User: How does a nanobody grip a surface that mixes acidic and basic side chains with exposed methionines and backbone? Charges need partners, while greasy groups favor burial. My target is an SMI1/KNR4 family protein from Alphaproteobacteria.

Target: MPWPVDEKFIEACEATLGVKLPSEYRKSLKSENGGEVVCDGDNWDLHPVWDKSDKKRLKRTAMDIVQETAAIKDWVGWPDNAICIGANGMGDALAFLYENGVCTPSVHRWQHETGEIAMVARDFGRLSRSE

Starting nanobody: EVQLVESGGGVVQPGRSLRLSCAASGFTISSHPMHWVRQAPGKGLEWIGYIFYEENINYNPSLKSLVTISRDDSTNTLYLQMNSLRAEDTAIYYCAKLFRDTGLIFYFGGHAYWGKGTLVTVSS

Here is the predicted structure of the unmutated complex.
């Protein structure tokens, strides 16, 4: 079970991405940084916020939402205004979209085979954590 | 030149366990996230998991109770332990190194080095 992340690392992540993350997502990170959720009939592994508070956390969270967002940006159909927050076992991603540096609260699914992206939840709080 | 060679596949009975190996050359596997993926007949690719640091091992949530990824840095070899095998686990299994170090779910294309794969057939 992932450990909570301190607010200052969420703020550092937002500064690096140039966006404000949704409030329900930030609340969830403060309880569980990463982990798994059920959404759109599928299971998703959430990318963490990079937690630099000690060596163990630094290594454990090294594949973070900043790095994963950068890695996916050139993929077909991935929007320029999206933050990659998780992935399933088949290549699809969960994302937030943002405008003017502010993420909207809705969670979107990007389908790797087609490049299509669609809303799958009104906000992150609608997703169910799995053990 | 990066090379990956999978081995350890074969025909196994349901309920049995199997360990696959991936011998890597041309790079140090402990310095990169290393992935296992599989492709069942007529299906798309399914990501199994990756290992980076020993503290940073992540699995496909649907498979995490069935698999364990490990490596031996002294032999530059990646391992996949599979337990309680089922007919739906029949697939070609690949190890992969992405061109860009990432934990993103792996997919076919020009973004990774692949082995030739090793076939696992689960049949009674």
């Amino acid at each position: 079970m992932p450990w909570p992340v301190d607010e200052k690392f969420i703020e550092a992540c937002e500064a690096t991405l140039g966006v404000k993350l949704p409030s329900e997502y930030r609340k969830s990170l403060k309880s569980e940084n990463g982990g798994e959720v059920v959404c759109d009939g599928d299971n998703w592994d959430l990318h963490p916020v990079w937690d630099k508070s000690d060596k163990k956390r630094l290594k454990r969270t090294a594949m973070d939402i900043v790095q994963e967002t950068a890695a996916i940006k050139d993929w077909v159909g991935w929007p320029d205004n999206a933050i990659c927050i998780g992935a399933n076992g088949m290549g699809d991603a969960l994302a937030f979209l943002y405008e003017n540096g502010v993420c909207t609260p809705s969670v979107h699914r990007w389908q790797h085979e087609t490049g299509e992206i669609a809303m799958v939840a009104r906000d992150f709080g609608r997703l169910s954590r799995s053990e | 030149e990066v090379q990956l060679v999978e081995s350890g596949g074969g025909v196994v009975q349901p309920g049995r366990s199997l360990r696959l190996s991936c011998a890597a050359s041309g790079f140090t596997i402990s310095s990169h996230p290393m992935h296992w993926v599989r492709q069942a007949p007529g299906k798309g690719l399914e990501w199994i998991g990756y290992i980076f640091y020993e503290e940073n091992i992540n699995y496909n949530p649907s498979l995490k109770s069935l698999v364990t990824i490990s490596r031996d840095d002294s032999t530059n070899t990646l391992y996949l332990q599979m337990n309680s095998l089922r007919a739906e686990d029949t697939a070609i299994y690949y190890c992969a190194k992405l061109f860009r170090d990432t934990g993103l779910i792996f997919y076919f294309g020009g973004h990774a080095y692949w082995g030739k794969g090793t076939l696992v057939t689960v049949s009674s």

Advisor: It has to match that chemistry patch by patch. All structures and binding effects here are computed estimates, untested by experiment. Numbering runs sequentially along each chain, without an antibody scheme, and mutations are always in the binder.

User: The first round is N56D in CDR2, where the asparagine hydrogen-bonds to target K59's backbone and rests against target R60. Does the modelled complex tighten or loosen?

Advisor: It loosens greatly, leaving no reliable pose. Aspartate cannot donate a hydrogen bond to a backbone carbonyl, which may outweigh any attraction to these basic residues.

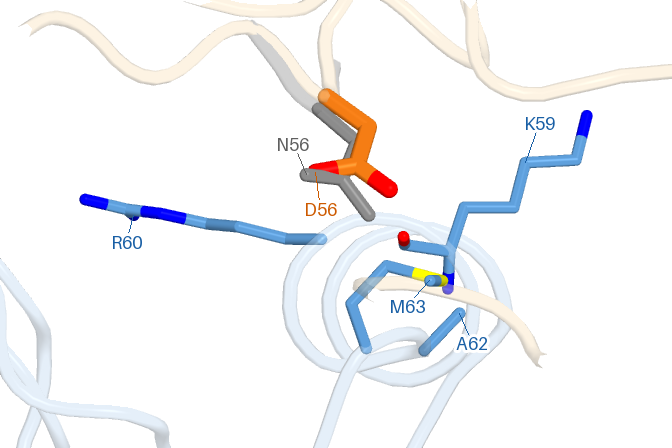
N56D is overlaid on the earlier pose, with the old side chain gray, the new orange, and target K59 and R60 blue. The close-ups each come from a single predicted structure, whose polar contacts are dashed; the text goes by what most predictions agree on, which may be fewer bonds.

User: In CDR3, T102 hydrogen-bonds to target E68 and touches target A71, while I105 grazes target G89 and G91. What is your estimate for T102L with I105M?

Advisor: Much weaker binding, by this estimate, and no dependable pose. Losing the threonine hydroxyl could be responsible, but the two mutations cannot be separated.

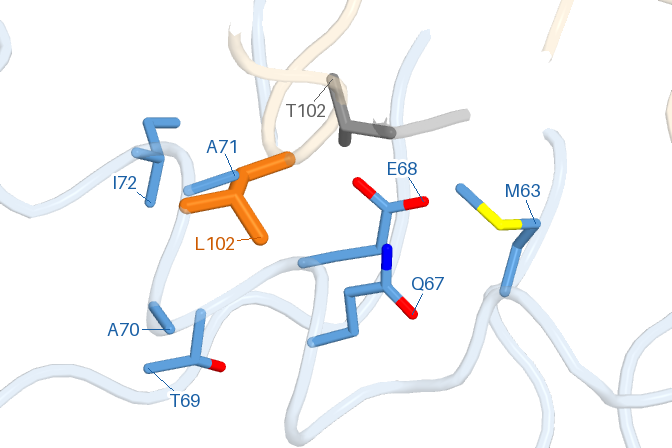
T102L is overlaid on the earlier pose near target E68 and A71.

User: Y50 in CDR2 lies against target M63. Would Y50L hurt the grip?

Advisor: Yes, predicted binding falls sharply, with no convincing placement. Leucine probably cannot replace the broad aromatic face that suits methionine.

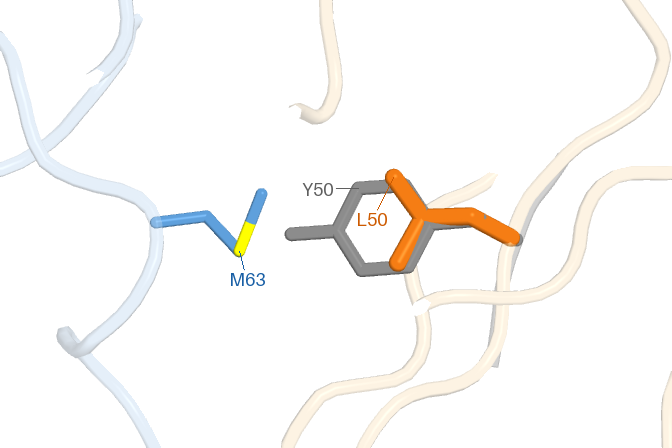
Y50L is shown beside target M63.

User: Also in CDR2, Y53 leans on target K59 and N58 brushes target D45. Does Y53R with N58D tighten or loosen the model?

Advisor: It loosens greatly and has no trustworthy pose, so the starting design remains the current lead. Both mutations bring like charges together, and either could cause repulsion.

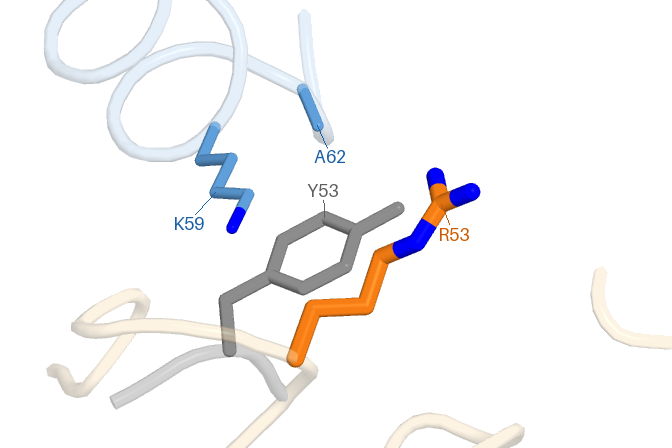
Y53R is overlaid on the earlier pose near target K59 and A62.

User: N58R replaces that same asparagine, alongside R100F in CDR3, where arginine touches target A71 and hydrogen-bonds to target A70's backbone. Your estimate?

Advisor: Predicted binding strengthens greatly, and this becomes the current lead. R58 forms a salt bridge with target D45, while F100 keeps the alanine contact without the hydrogen bond. The charge pair is a plausible cause, though this round alone cannot assign credit.

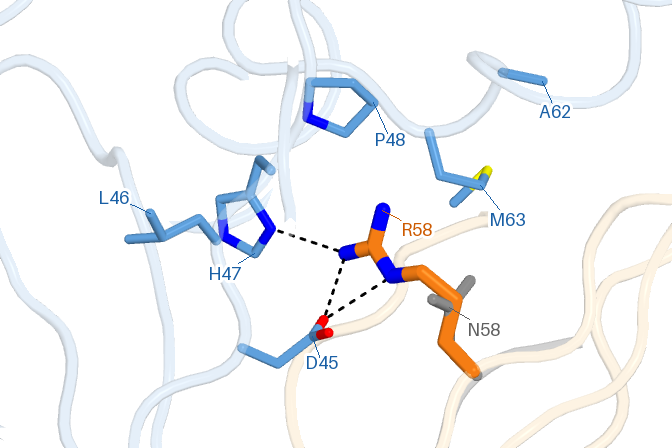
N58R is shown with target D45, H47 and M63.

User: Would R58L, replacing that partner of target D45, hurt the grip?

Advisor: Yes, severely, in the prediction. Leucine still touches D45 but cannot pair with its charge, the likely cost. Binder N56 also loses a hydrogen bond to target A62's backbone, although binder L104 gains contact with target A87.

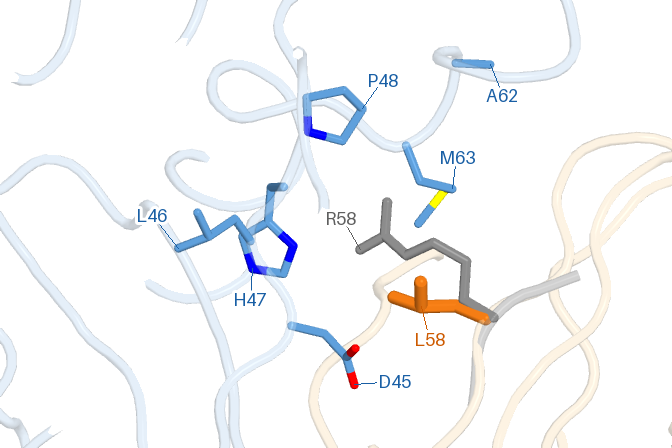
R58L is shown with target D45, H47 and A62.

User: F100 touches target A71, and the backbone of binder D101 hydrogen-bonds to target Q67. Does F100R with D101S tighten or loosen the modelled complex?

Advisor: It loosens it. Both new residues only skim the target. Binder T102 leaves target A71, and its backbone replaces that of G103 in bonding to target E68. The loop may sit less snugly, through either mutation.

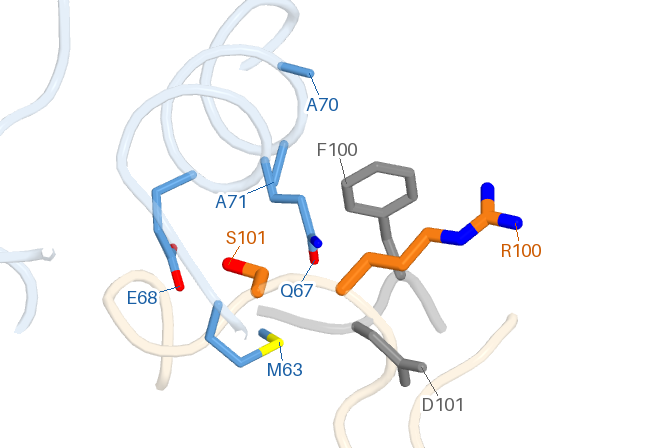
F100R and D101S are shown with target Q67, E68 and A71.

User: What do you estimate for D101H, at that same Q67 contact, together with P33W in CDR1, where proline touches target M63?

Advisor: Much weaker predicted binding. Both new rings touch M63, and H101 hydrogen-bonds to target E68, but the binder shifts. Its F52 loses target A62 and M63, and its N56 loses the A62 bond. Added bulk may displace CDR2.

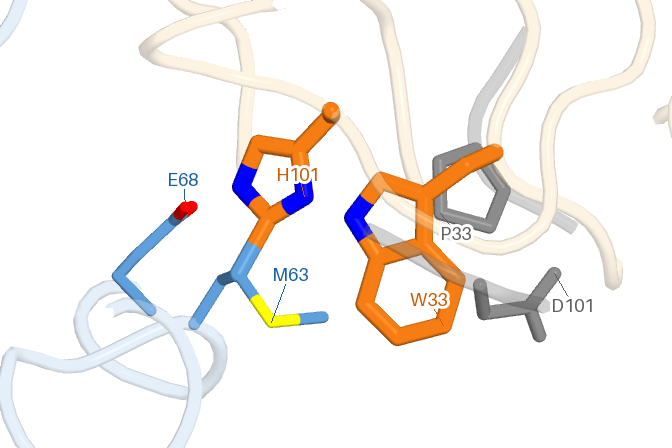
D101H and P33W are shown with target M63 and E68, with the old binder overlaid on the new pose.

User: L104 in CDR3 now nestles against target I72 and C84. Would L104H hurt?

Advisor: No, binding is expected to hold steady. Histidine rests on target A87 instead, suggesting that one contact can substitute for another here. The current lead keeps leucine.

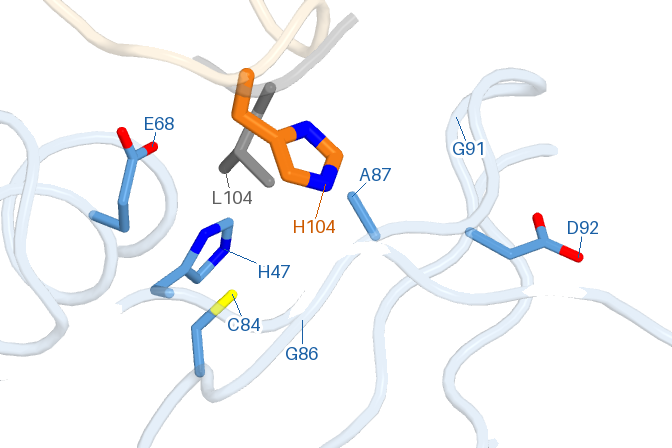
L104H is shown with target C84 and A87.

User: Does F100M, at the contact with target A71, tighten or loosen the complex?

Advisor: Neither; modelled binding is about the same. Methionine also covers A71, so an aromatic ring seems unnecessary. F100 stays.

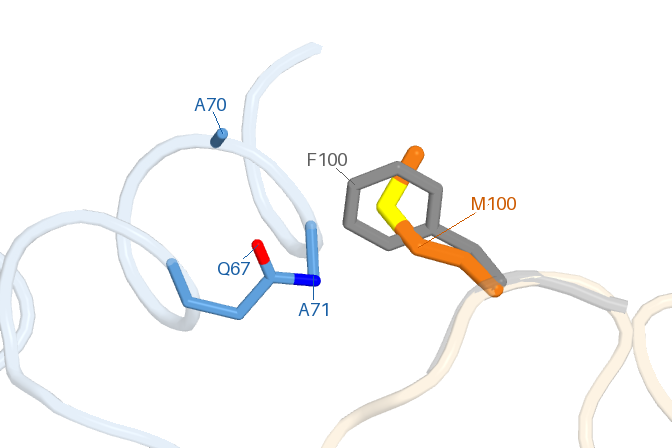
F100M is shown with target Q67, A70 and A71.

User: I105 in CDR3 lightly touches target W75, G89, M90 and G91. Does I105N strengthen, weaken or preserve binding?

Advisor: It weakens it greatly, by this estimate, and no reliable pose emerges. Such light contacts hardly explain the loss, though burying a polar amide among largely nonpolar groups could be costly.

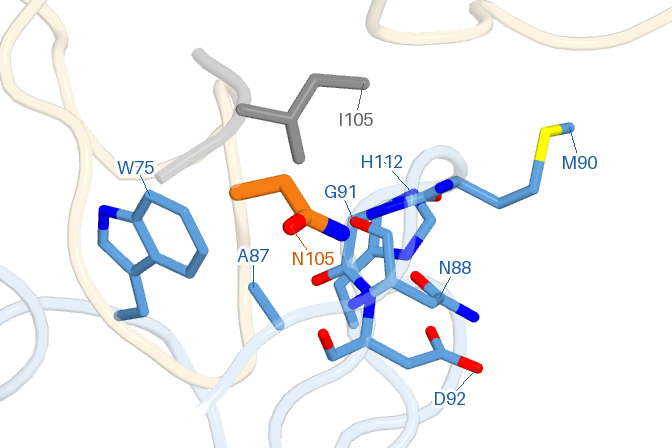
I105N is overlaid on the earlier pose near target W75, M90 and H112.

User: H32 in CDR1 has no consistent target contact. Would H32Y hurt the grip?

Advisor: Yes, predicted binding weakens. Tyrosine finds no lasting partner either, and binder T102 loses contact with target A71. Direct contacts do not explain this result.

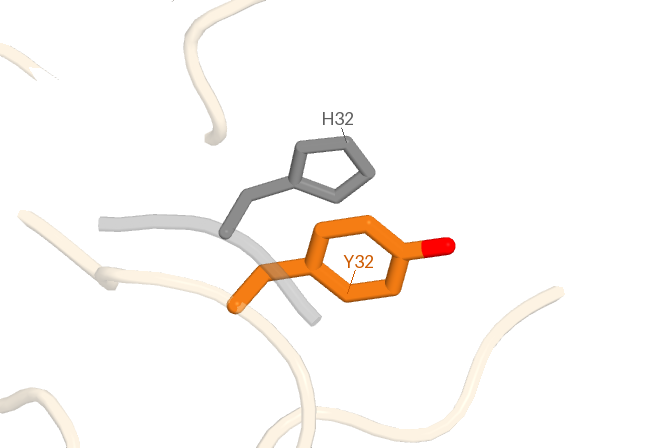
H32Y is shown with no target residue close enough to draw.

User: Y107 in CDR3 sits against target W75 and H112. Does Y107L tighten or loosen the modelled complex?

Advisor: It tightens it greatly, and joins N58R and R100F in the current lead. Leucine itself makes no persistent target contact. Elsewhere, binder E55 meets target K56, binder T102 meets target Q67, and the L104 backbone bonds to target E68. Binder D101 gives up its Q67 bond, and T102 its E68 bond and A71 contact. Perhaps the smaller side chain lets the loop settle better.

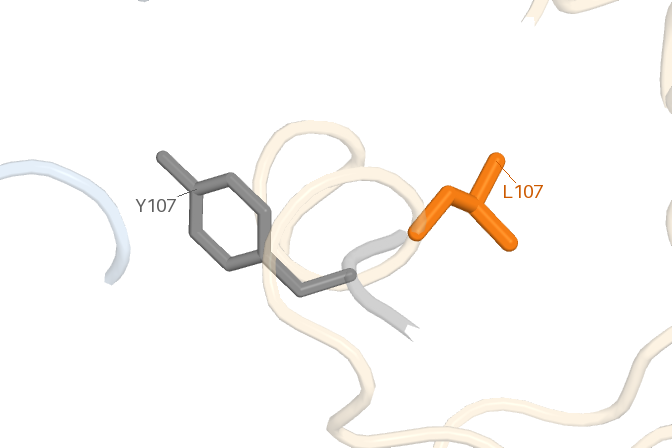
Y107L is shown with the old binder overlaid on the new pose and no target residue nearby.

User: R58 now pairs with target D45 and hydrogen-bonds to target H47 and the M63 backbone. G109 in CDR3 grazes target W75. Your estimate for R58L with G109I?

Advisor: Far weaker predicted binding. Leucine merely touches D45, I109 has no steady partner, and binder S62 loses its hydrogen bond to target N43. Since R58L alone is costly in the earlier background, it probably contributes; the effect of G109I is unresolved.

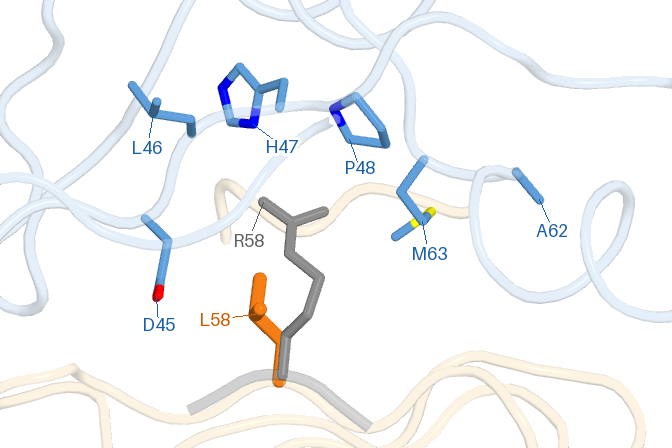
R58L is shown with target D45, H47 and M63.

User: Y59 in CDR2 only brushes target D45. Would Y59H hurt?

Advisor: No, predicted binding holds about steady. Histidine makes the same glancing contact, suggesting that neither ring contributes much to the interface. The current lead keeps tyrosine.

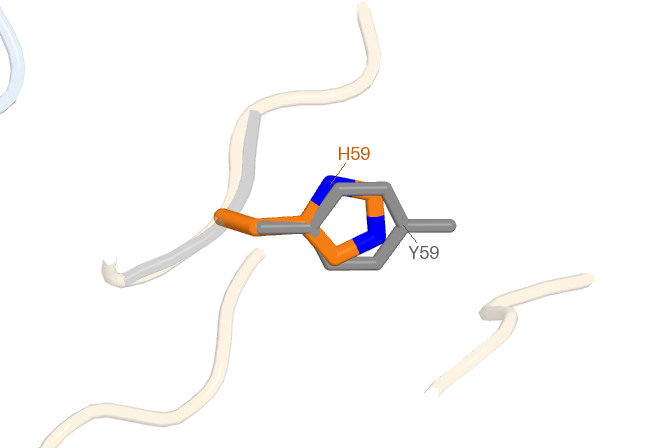
Y59H is shown with no target residue close enough to draw.

User: Y50 touches target M63, while F108 in CDR3 lies against target M90, G91 and H112. Does Y50R with F108M tighten or loosen the model?

Advisor: It loosens it. R50 still touches M63, but M108 disengages. Binder R58 gains a bond to target G35's backbone, while binder E55 loses target K56 and binder G103 loses its bond to target E68. Removing either aromatic ring could be responsible.

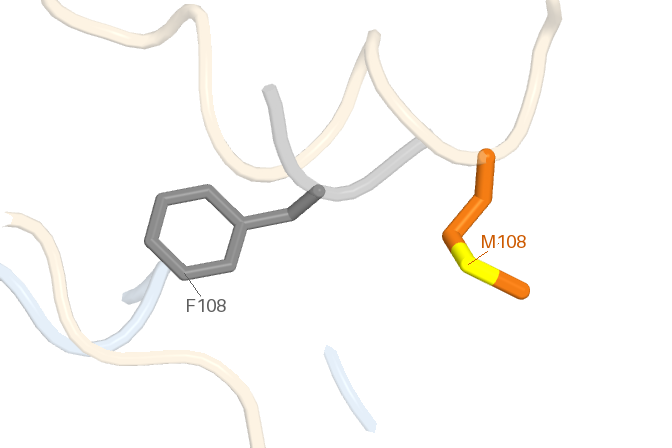
F108M is shown with the old binder overlaid on the new pose and no target residue nearby.

User: R58K changes the arginine that links target D45, H47 and M63. Does it strengthen, weaken or preserve binding?

Advisor: It weakens it greatly, by this estimate. Lysine retains the salt bridge but loses the hydrogen bonds, and binder E55 leaves target K59. Charge alone appears insufficient: arginine's flat guanidinium can reach partners spread more widely than lysine's amine can.

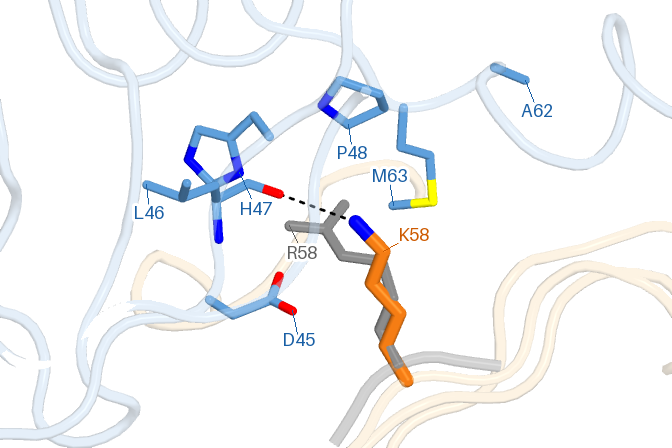
R58K is shown with target D45, H47 and M63.

User: Which design is best overall?

Advisor: The one carrying N58R, R100F and Y107L. It is predicted to bind far better than the start, with a confidently modelled interface.

Final nanobody: EVQLVESGGGVVQPGRSLRLSCAASGFTISSHPMHWVRQAPGKGLEWIGYIFYEENIRYNPSLKSLVTISRDDSTNTLYLQMNSLRAEDTAIYYCAKLFFDTGLIFLFGGHAYWGKGTLVTVSS

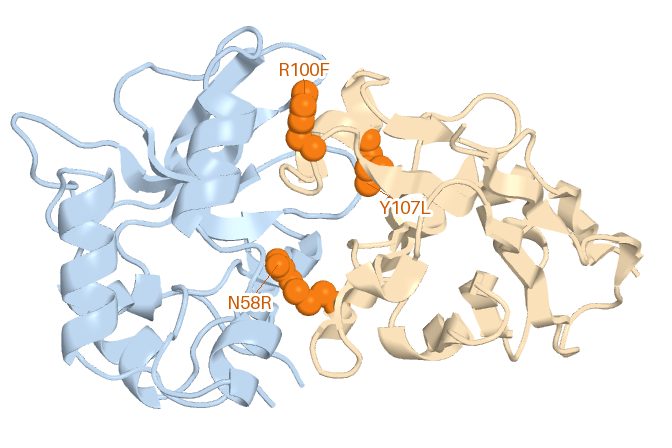
The whole final complex shows the target pale blue and the binder pale orange, with side chains changed from the start as orange spheres.

User: So what does this target want from a binder?

Advisor: The predictions favor arginine at binder position 58, joining target D45, H47 and the M63 backbone. Nearby, they favor a hydrogen-bond donor at 56 for the target's K59 and A62 backbone, and tyrosine at 50, which surrounds target M63 together with binder P33 and F52.

In CDR3, they favor a hydrophobic residue at 105, where isoleucine ends up against target I72, W75, W110 and H112, and leucine over tyrosine at 107. Phenylalanine at 108 may be worth keeping for target M90 and H112. The binder backbone at 103 and 104 bonds to target E68.

The framework also contributes modelled contacts, though no mutation probes them: W47 pairs backbones with target G89, P61 rests on target W44 and its neighbours, and K64 forms a salt bridge with target E36.

Binder positions 59, 100 and 104 tolerate the single substitutions tried. The predictions disfavor leucine or lysine at 58, aspartate at 56, leucine at 50, asparagine at 105, tyrosine at 32, and larger rings at 33 and 101 together.